The target is the flagellar protein FliS from Planctomycetaceae.

Target sequence: MNPANEYLENRVMTATPEQLHLMVVDGAIRKAKQSHIAMEANDYEAAHYTLNESRDFVMEIITGMKYAGDSELILHLKSLFAFVYKRLVEADMERSLGHIAEALEVLEHHRDTWMRLCEEVQLQKKGATTHELNGPHGWVS

Starting binder sequence: MSAEKFLKLQSLYKNNPDGDFSEEEREEAKELVKEIVKDFREYYMDRDKEKRKKSILKLLNGKFGKDDN

Predicted complex (target, then binder):
């Protein structure tokens, strides 16, 4: 039996920034899915708690990215997760399955892109021992 | 860095769900990933990274952890 805390701590402490981001996004998704299930069952107390937990993950995402006045990527990501946060607030206030579903759609789409990005980074580190680009930035293509 | 590069990467992945890129698409995706990761790592909080990792660990272990206080 492996202690879950020890494995998780090791993963977190050795993770790259992009891997940490993926882990927090997965947490937000997991809790929003739990809230969707609770809301479908009219268990509004459970939905409230799981929506709060999802928003904690989303807030960690937002506060983990410093302001970057001239980085459109960072501004885009902050705006995306601010939108998700707002939907999760509204889902709790209005008891709205639709707002949870909208938040999940945005989170899942982002998660898919980010997961593949993380996989590509790992492949580049493992499979690129002799890989070379012909000319700067891929002139061969 | 432009948000258009991230949106282009999303489009490449959407159009190739199994990762079966042409050679040109694969090289493009590789370059986009390098640029996006470089930009993301630049704006991720480095000086507070240990505190950030501990906060994330607490969230991932559950809202309460073993000790809520």
């Amino acid at each position: 039996m492996n202690p879950a805390n020890e494995y998780l701590e090791n993963r977190v402490m050795t993770a790259t920034p992009e891997q940490l981001h993926l882990m927090v996004v997965d947490g937000a998704i997991r809790k929003a899915k739990q809230s969707h299930i609770a809301m479908e069952a009219n268990d509004y107390e459970a939905a409230h708690y799981t929506l709060n937990e999802s928003r904690d993950f989303v807030m960690e995402i937002i506060t983990g990215m410093k302001y970057a006045g001239d980085s459109e990527l960072i501004l885009h990501l902050k705006s995306l997760f601010a939108f998700v946060y707002k939907r999760l607030v509204e889902a709790d206030m209005e008891r709205s399955l639709g707002h949870i579903a909208e938040a999940l759609e945005v989170l899942e789409h982002h998660r898919d892109t980010w997961m593949r990005l993380c996989e590509e980074v790992q492949l580049q580190k493992k499979g690129a021992t002799t890989h070379e680009l012909n000319g700067p930035h891929g002139w061969v293509s | 860095m432009s948000a258009e590069k991230f949106l282009k990467l999303q489009s490449l992945y959407k159009n190739n769900p199994d990762g079966d890129f042409s050679e040109e698409e694969r090289e493009e995706a590789k370059e986009l990933v390098k640029e996006i990761v470089k930009d993301f790592r630049e704006y991720y909080m480095d000086r507070d990274k240990e505190k950030r990792k501990k906060s994330i660990l607490k969230l991932l272990n559950g809202k309460f952890g073993k000790d809520d206080n």

Every structure and outcome described here is a computed prediction that has not been checked by experiment.

For the binder substitutions Q10F and K63R, predicted binding is lower than for the starting design, which remains the running best. In helix 1, F10 rests against target H109 and T113 but cannot keep glutamine's hydrogen bond to T113. In the tail, R63 stays positive yet loses the salt bridge to target D56. Either polar loss could be responsible.

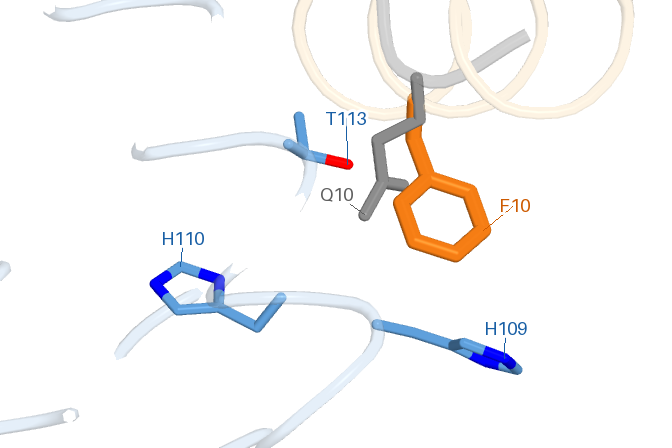
Q10F beside target H109, H110 and T113, with the old side chain in gray, the new in orange and target residues in blue. These views use one predicted model apiece and draw its polar contacts as dashes; the discussion ignores those that don't recur across predictions.

Introduce I36V and I56H, and what you get is a decline in predicted binding. The shorter V36 in helix 2 still meets target L117 but no longer reaches W114. In helix 3, H56 adds a hydrogen bond to target E60, though placing a polar ring against the hydrophobic L20 and V24 may cost more than the bond returns.

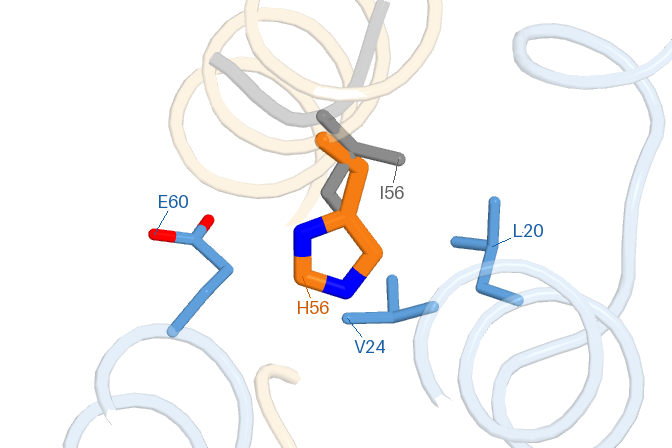
I56H with target L20, V24 and E60.

Modelling of P17S, F40M and R52A places the design far below the running best. In helix 2, F40 fills a broad target site formed by P17, E18, H21, M65, L77 and W114, of which methionine retains only H21 and W114. In helix 3, alanine removes the salt bridge from R52 to target E60 and its hydrogen bonds to T63. Loop residue S17 also drops a backbone hydrogen bond to target R116, so the damage may be shared.

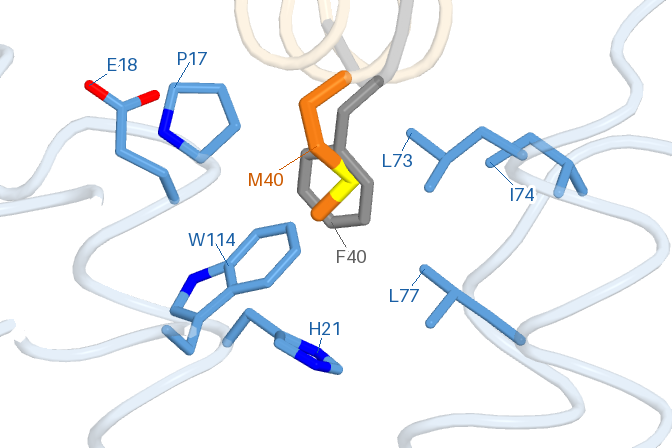
F40M among target P17, E18, H21, L77 and W114.

The L9K, N16K, E27K variant is predicted to underperform the running best by a wide margin. The model cannot place it reliably, so its new contacts are unknown. Previously, L9 in helix 1 lay against target L117, loop residue N16 hydrogen-bonded through its backbone to target R116, and E27 in helix 2 had no consistent partner. A charge beside L117 and added positive charge near R116 are plausible liabilities.

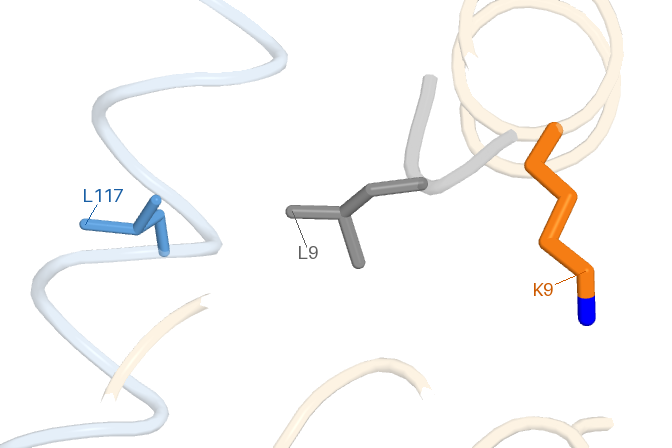
L9K near target L117, with the variant laid onto the earlier design's pose.

The predicted effect of I36F, R52V and N61W on binding is a large reduction. The bulkier F36 trades target W114 for L73, while binder L9 and Q10 lose contacts nearby. Valine at 52, like alanine, cannot reproduce arginine's polar links to target E60 and T63. W61 in helix 3 settles against target N5 and L8, evidently without offsetting these losses.

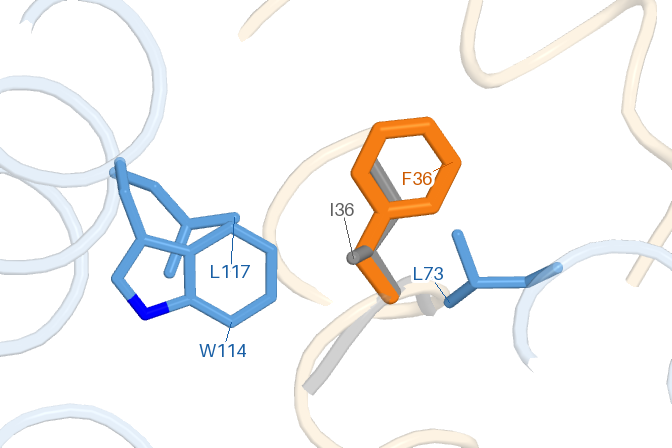
I36F with target L73, W114 and L117.

Placed in the binder's third helix and tail, I56F and K63N weaken predicted binding. F56 spreads onto target V12, M23 and F57 but leaves E60, and binder L60 loses target M23, which suggests crowding. N63 exchanges the salt bridge to target D56 for a backbone hydrogen bond to K31 and contact with E53. Touching more residues need not mean a better fit.

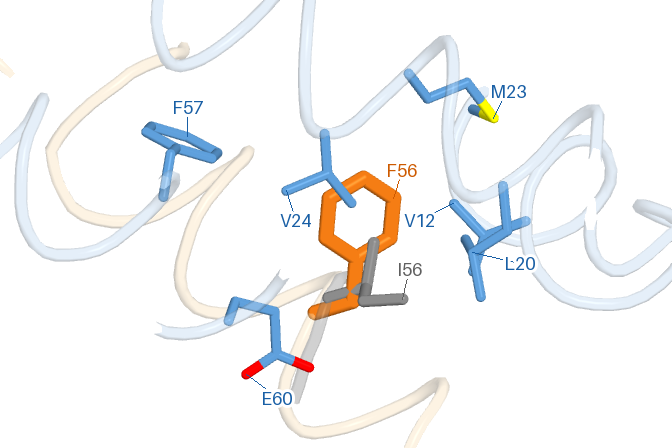
I56F among target V12, L20, M23, V24, F57 and E60.

For V37I and L60F, predicted binding is steady, and the running best is kept. In helix 2, I37 extends beyond target L117 to E18 and V121. In helix 3, F60 meets the same target L8, M23 and F57 as leucine. Both sites appear to accept a larger hydrophobic group, although binder R52 loses a hydrogen bond to target T63.

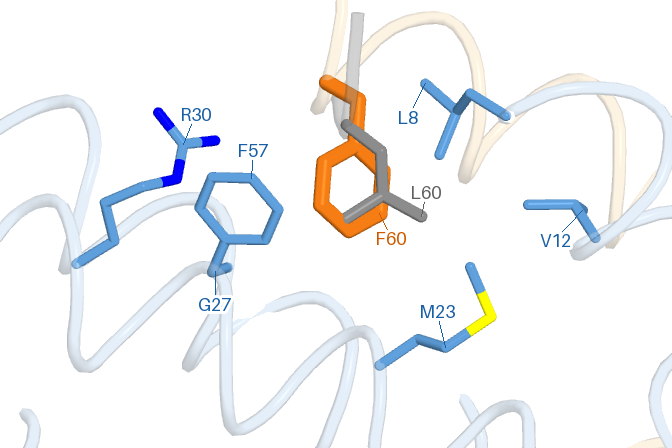
L60F near target L8, M23 and F57.

Introduce F6T, V33N and Y43Q, and the model gives a steep decline in binding. In helix 1, F6 spans target L73, L77, H110, T113 and W114, whereas the small threonine reaches only L73. In helix 2, N33 keeps valine's neighbours but sets a polar amide against target L117. Q43 retains target I74 and gives up K66, A68, D70 and S71. Stripping hydrophobic surface from several sites probably explains the drop.

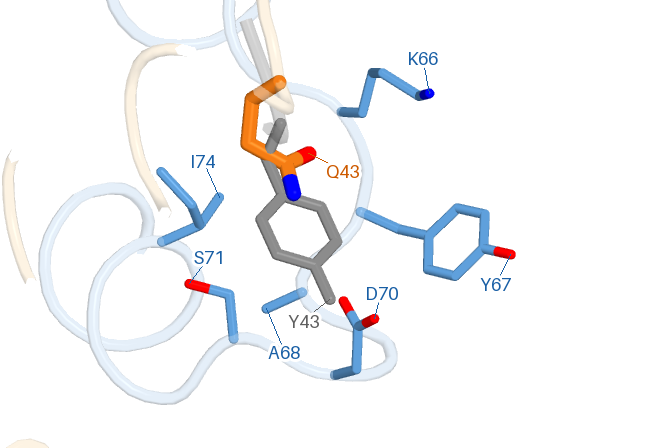
Y43Q beside target K66, A68, D70, S71 and I74.

Modelling of D46A and L59M places the design above the running best, and both substitutions are carried forward. Loop position 46 has no consistent target contact before or after. In helix 3, M59 meets target D56, F57 and E60, just as leucine did. Flexible methionine may fit better, or removing a negative charge may help near this acidic patch, but the contacts do not settle the cause.

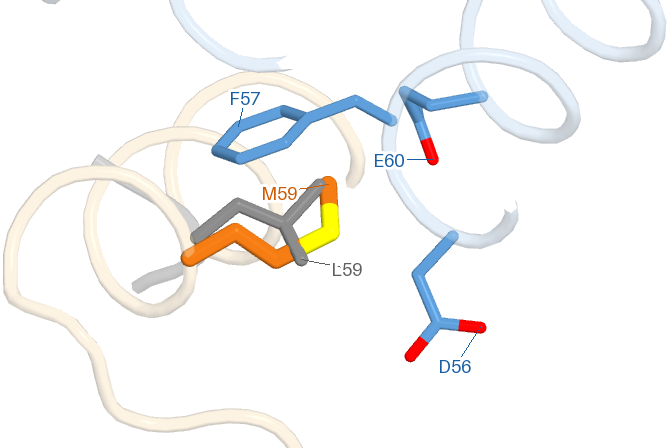
L59M against target D56, F57 and E60.

The Y13F, P17K, I56V variant falls far short of the running best in predicted binding. F13 in helix 1 adds target L117 to its contacts with T113 and R116. K17 only grazes target R116, as proline did, but brings a like charge and may loosen the loop. V56 keeps isoleucine's partners with less bulk. The direct contacts change too little to explain so large a fall.

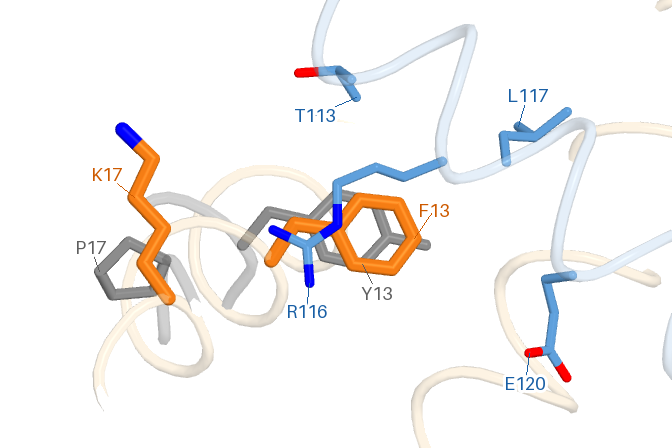
Y13F and P17K near target T113, R116, L117 and E120.

Judged against the running best, the predicted effect of M1I, I36Y and M45Y is a large reduction in binding. At the N-terminus, I1 loses the backbone hydrogen bonds to target E72 and L73. Y36 moves from target L117 to L73, and binder F6 loses target L77 and W114, suggesting that a ring at 36 disturbs its neighbours. Loop residue Y45 gains target P17 but forfeits the backbone bond to G64.

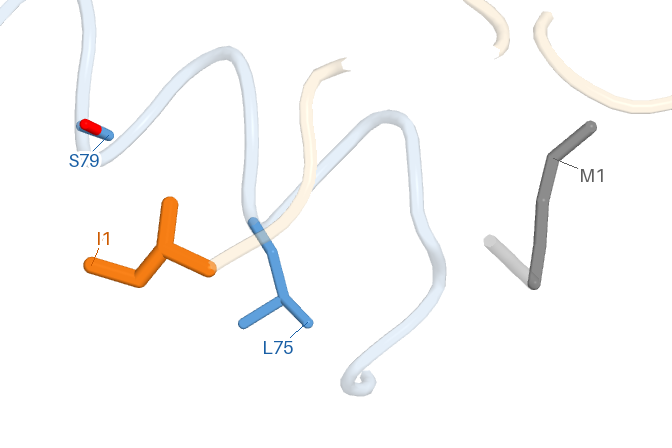
M1I with target L75 and S79, with the old binder laid onto the new pose.

Placed in the binder's first helix and the loop after its second, A3L and Y44W weaken predicted binding. L3 meets the same target E72 and H76 as alanine, while binder M1 loses its hold on target E72 and L73. W44 keeps target P17 and L20 but leaves H21, G64 and M65, so the larger ring may suit this site less well.

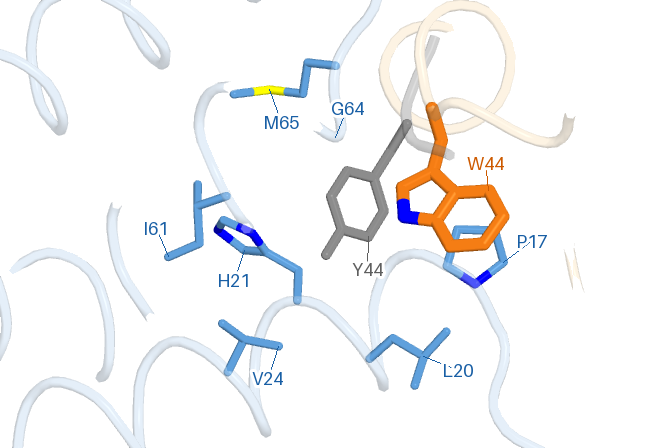
Y44W among target P17, L20, H21, G64 and M65.

For A3L, Y13F and Y43N, predicted binding is higher, and this design becomes the running best. L3 again lies against target E72 and H76, and binder S2 hydrogen-bonds to the backbone of target L73 as M1 lets go. F13, lacking tyrosine's hydroxyl, again reaches the hydrophobic target L117. N43 gives up target A68 and S71 but keeps I74 and restores a backbone hydrogen bond to K66. A3L and Y13F both appeared in losing designs, a reminder that an outcome belongs to the whole combination.

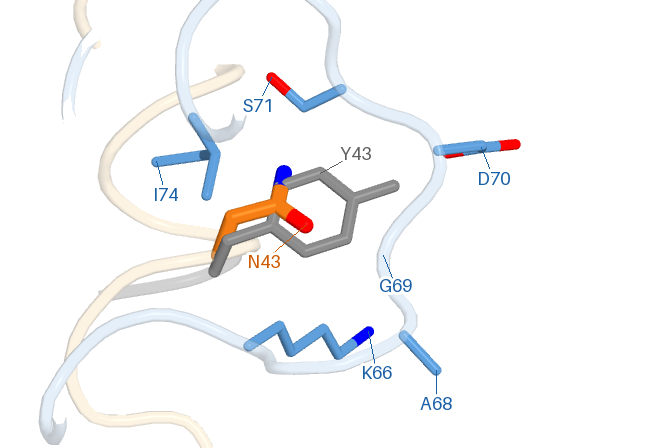
Y43N beside target K66, A68, S71 and I74.

Introduce Y44W and N61L, and what you get is no clear shift in predicted binding, so neither is kept. W44 again leaves target H21, G64 and M65, this time gaining L20. L61 replaces a hydrogen bond to target N5 with nonpolar contact against N5 and L8. Gains and losses may cancel.

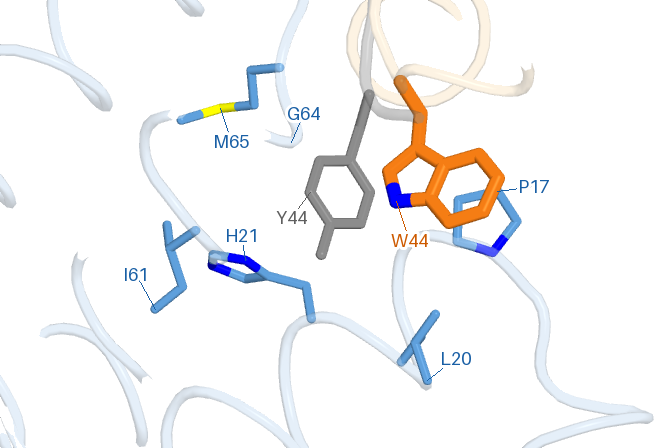
Y44W with target P17, L20, H21, G64 and M65.

Modelling of Y44W, M59L and L60F places the design below the running best. W44 makes the same exchange as before, L59 keeps methionine's partners, and F60 adds target M23. Y44W and L60F have each appeared in a neutral design, so the result is consistent with a preference for methionine at 59, without isolating it.

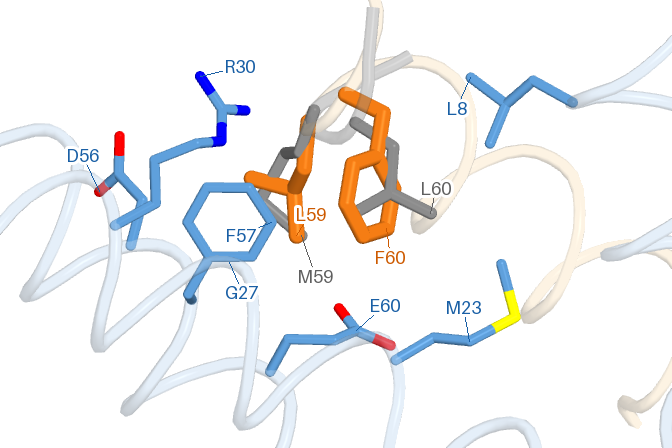
L60F and M59L near target L8, M23, D56, F57 and E60.

The L3A, R47Q variant parallels the running best in predicted binding and is not adopted. Alanine still touches target E72 and H76, and loop position 47 has no lasting target contact with either side chain. Leucine at 3 therefore seems dispensable, pointing to F13 or N43 as the likelier source of the earlier gain.

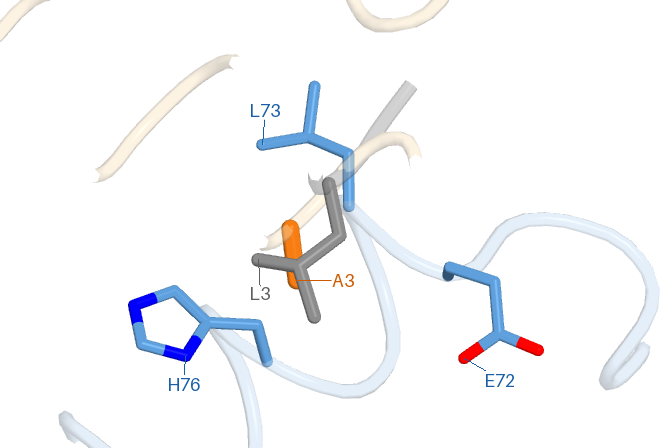
L3A beside target E72, L73 and H76.

The predicted effect of F13L and F64M on binding is a reduction. L13 keeps target T113 and R116 but loses L117 and the backbone hydrogen bond to R116. In the tail, F64 lies across target K31, E53, D56 and F57, whereas methionine finds no stable contact. Both sites may need the broad face of an aromatic ring.

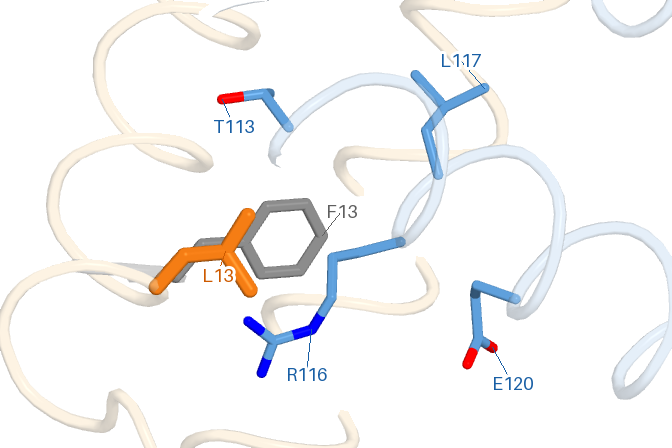
F13L with target T113, R116, L117 and E120.

The best design overall carries A3L, Y13F, Y43N, D46A and L59M. Its predicted binding is far better than that of the starting design, and its interface is modelled with confidence.

Final binder sequence: MSLEKFLKLQSLFKNNPDGDFSEEEREEAKELVKEIVKDFRENYMARDKEKRKKSILKMLNGKFGKDDN

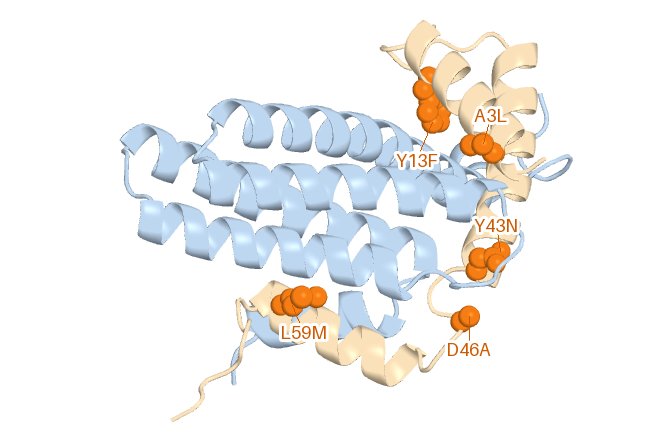
The final complex, with the target in pale blue, the binder in pale orange and side chains that differ from the start as orange spheres.

The predictions favor a binder that covers this target's hydrophobic patches with well-sized side chains, although the evidence for each position comes from combined substitutions. Binder F6 and F40 supply aromatic rings around target W114, while binder L9, F13, V33, I36 and V37 cover target L117. Binder I56, L57, M59, L60 and F64 cover the surface around target L8, L20 and F57. Tyrosine suits binder position 44, against target P17 and H21, at least as well as tryptophan.

Among polar contacts, the predictions favor binder R52 reaching target E60 and T63, and backbone hydrogen bonds from binder F13 and N16 to target R116, N43 to target K66, and M45 to target G64. Binder positions 3, 37, 47 and 61 appear more forgiving. The changes to avoid are shrinking F6, F40 or F64, removing R52, putting rings at 36 or 56 or shortening their isoleucines, and placing polar or positive side chains against target L117 and R116.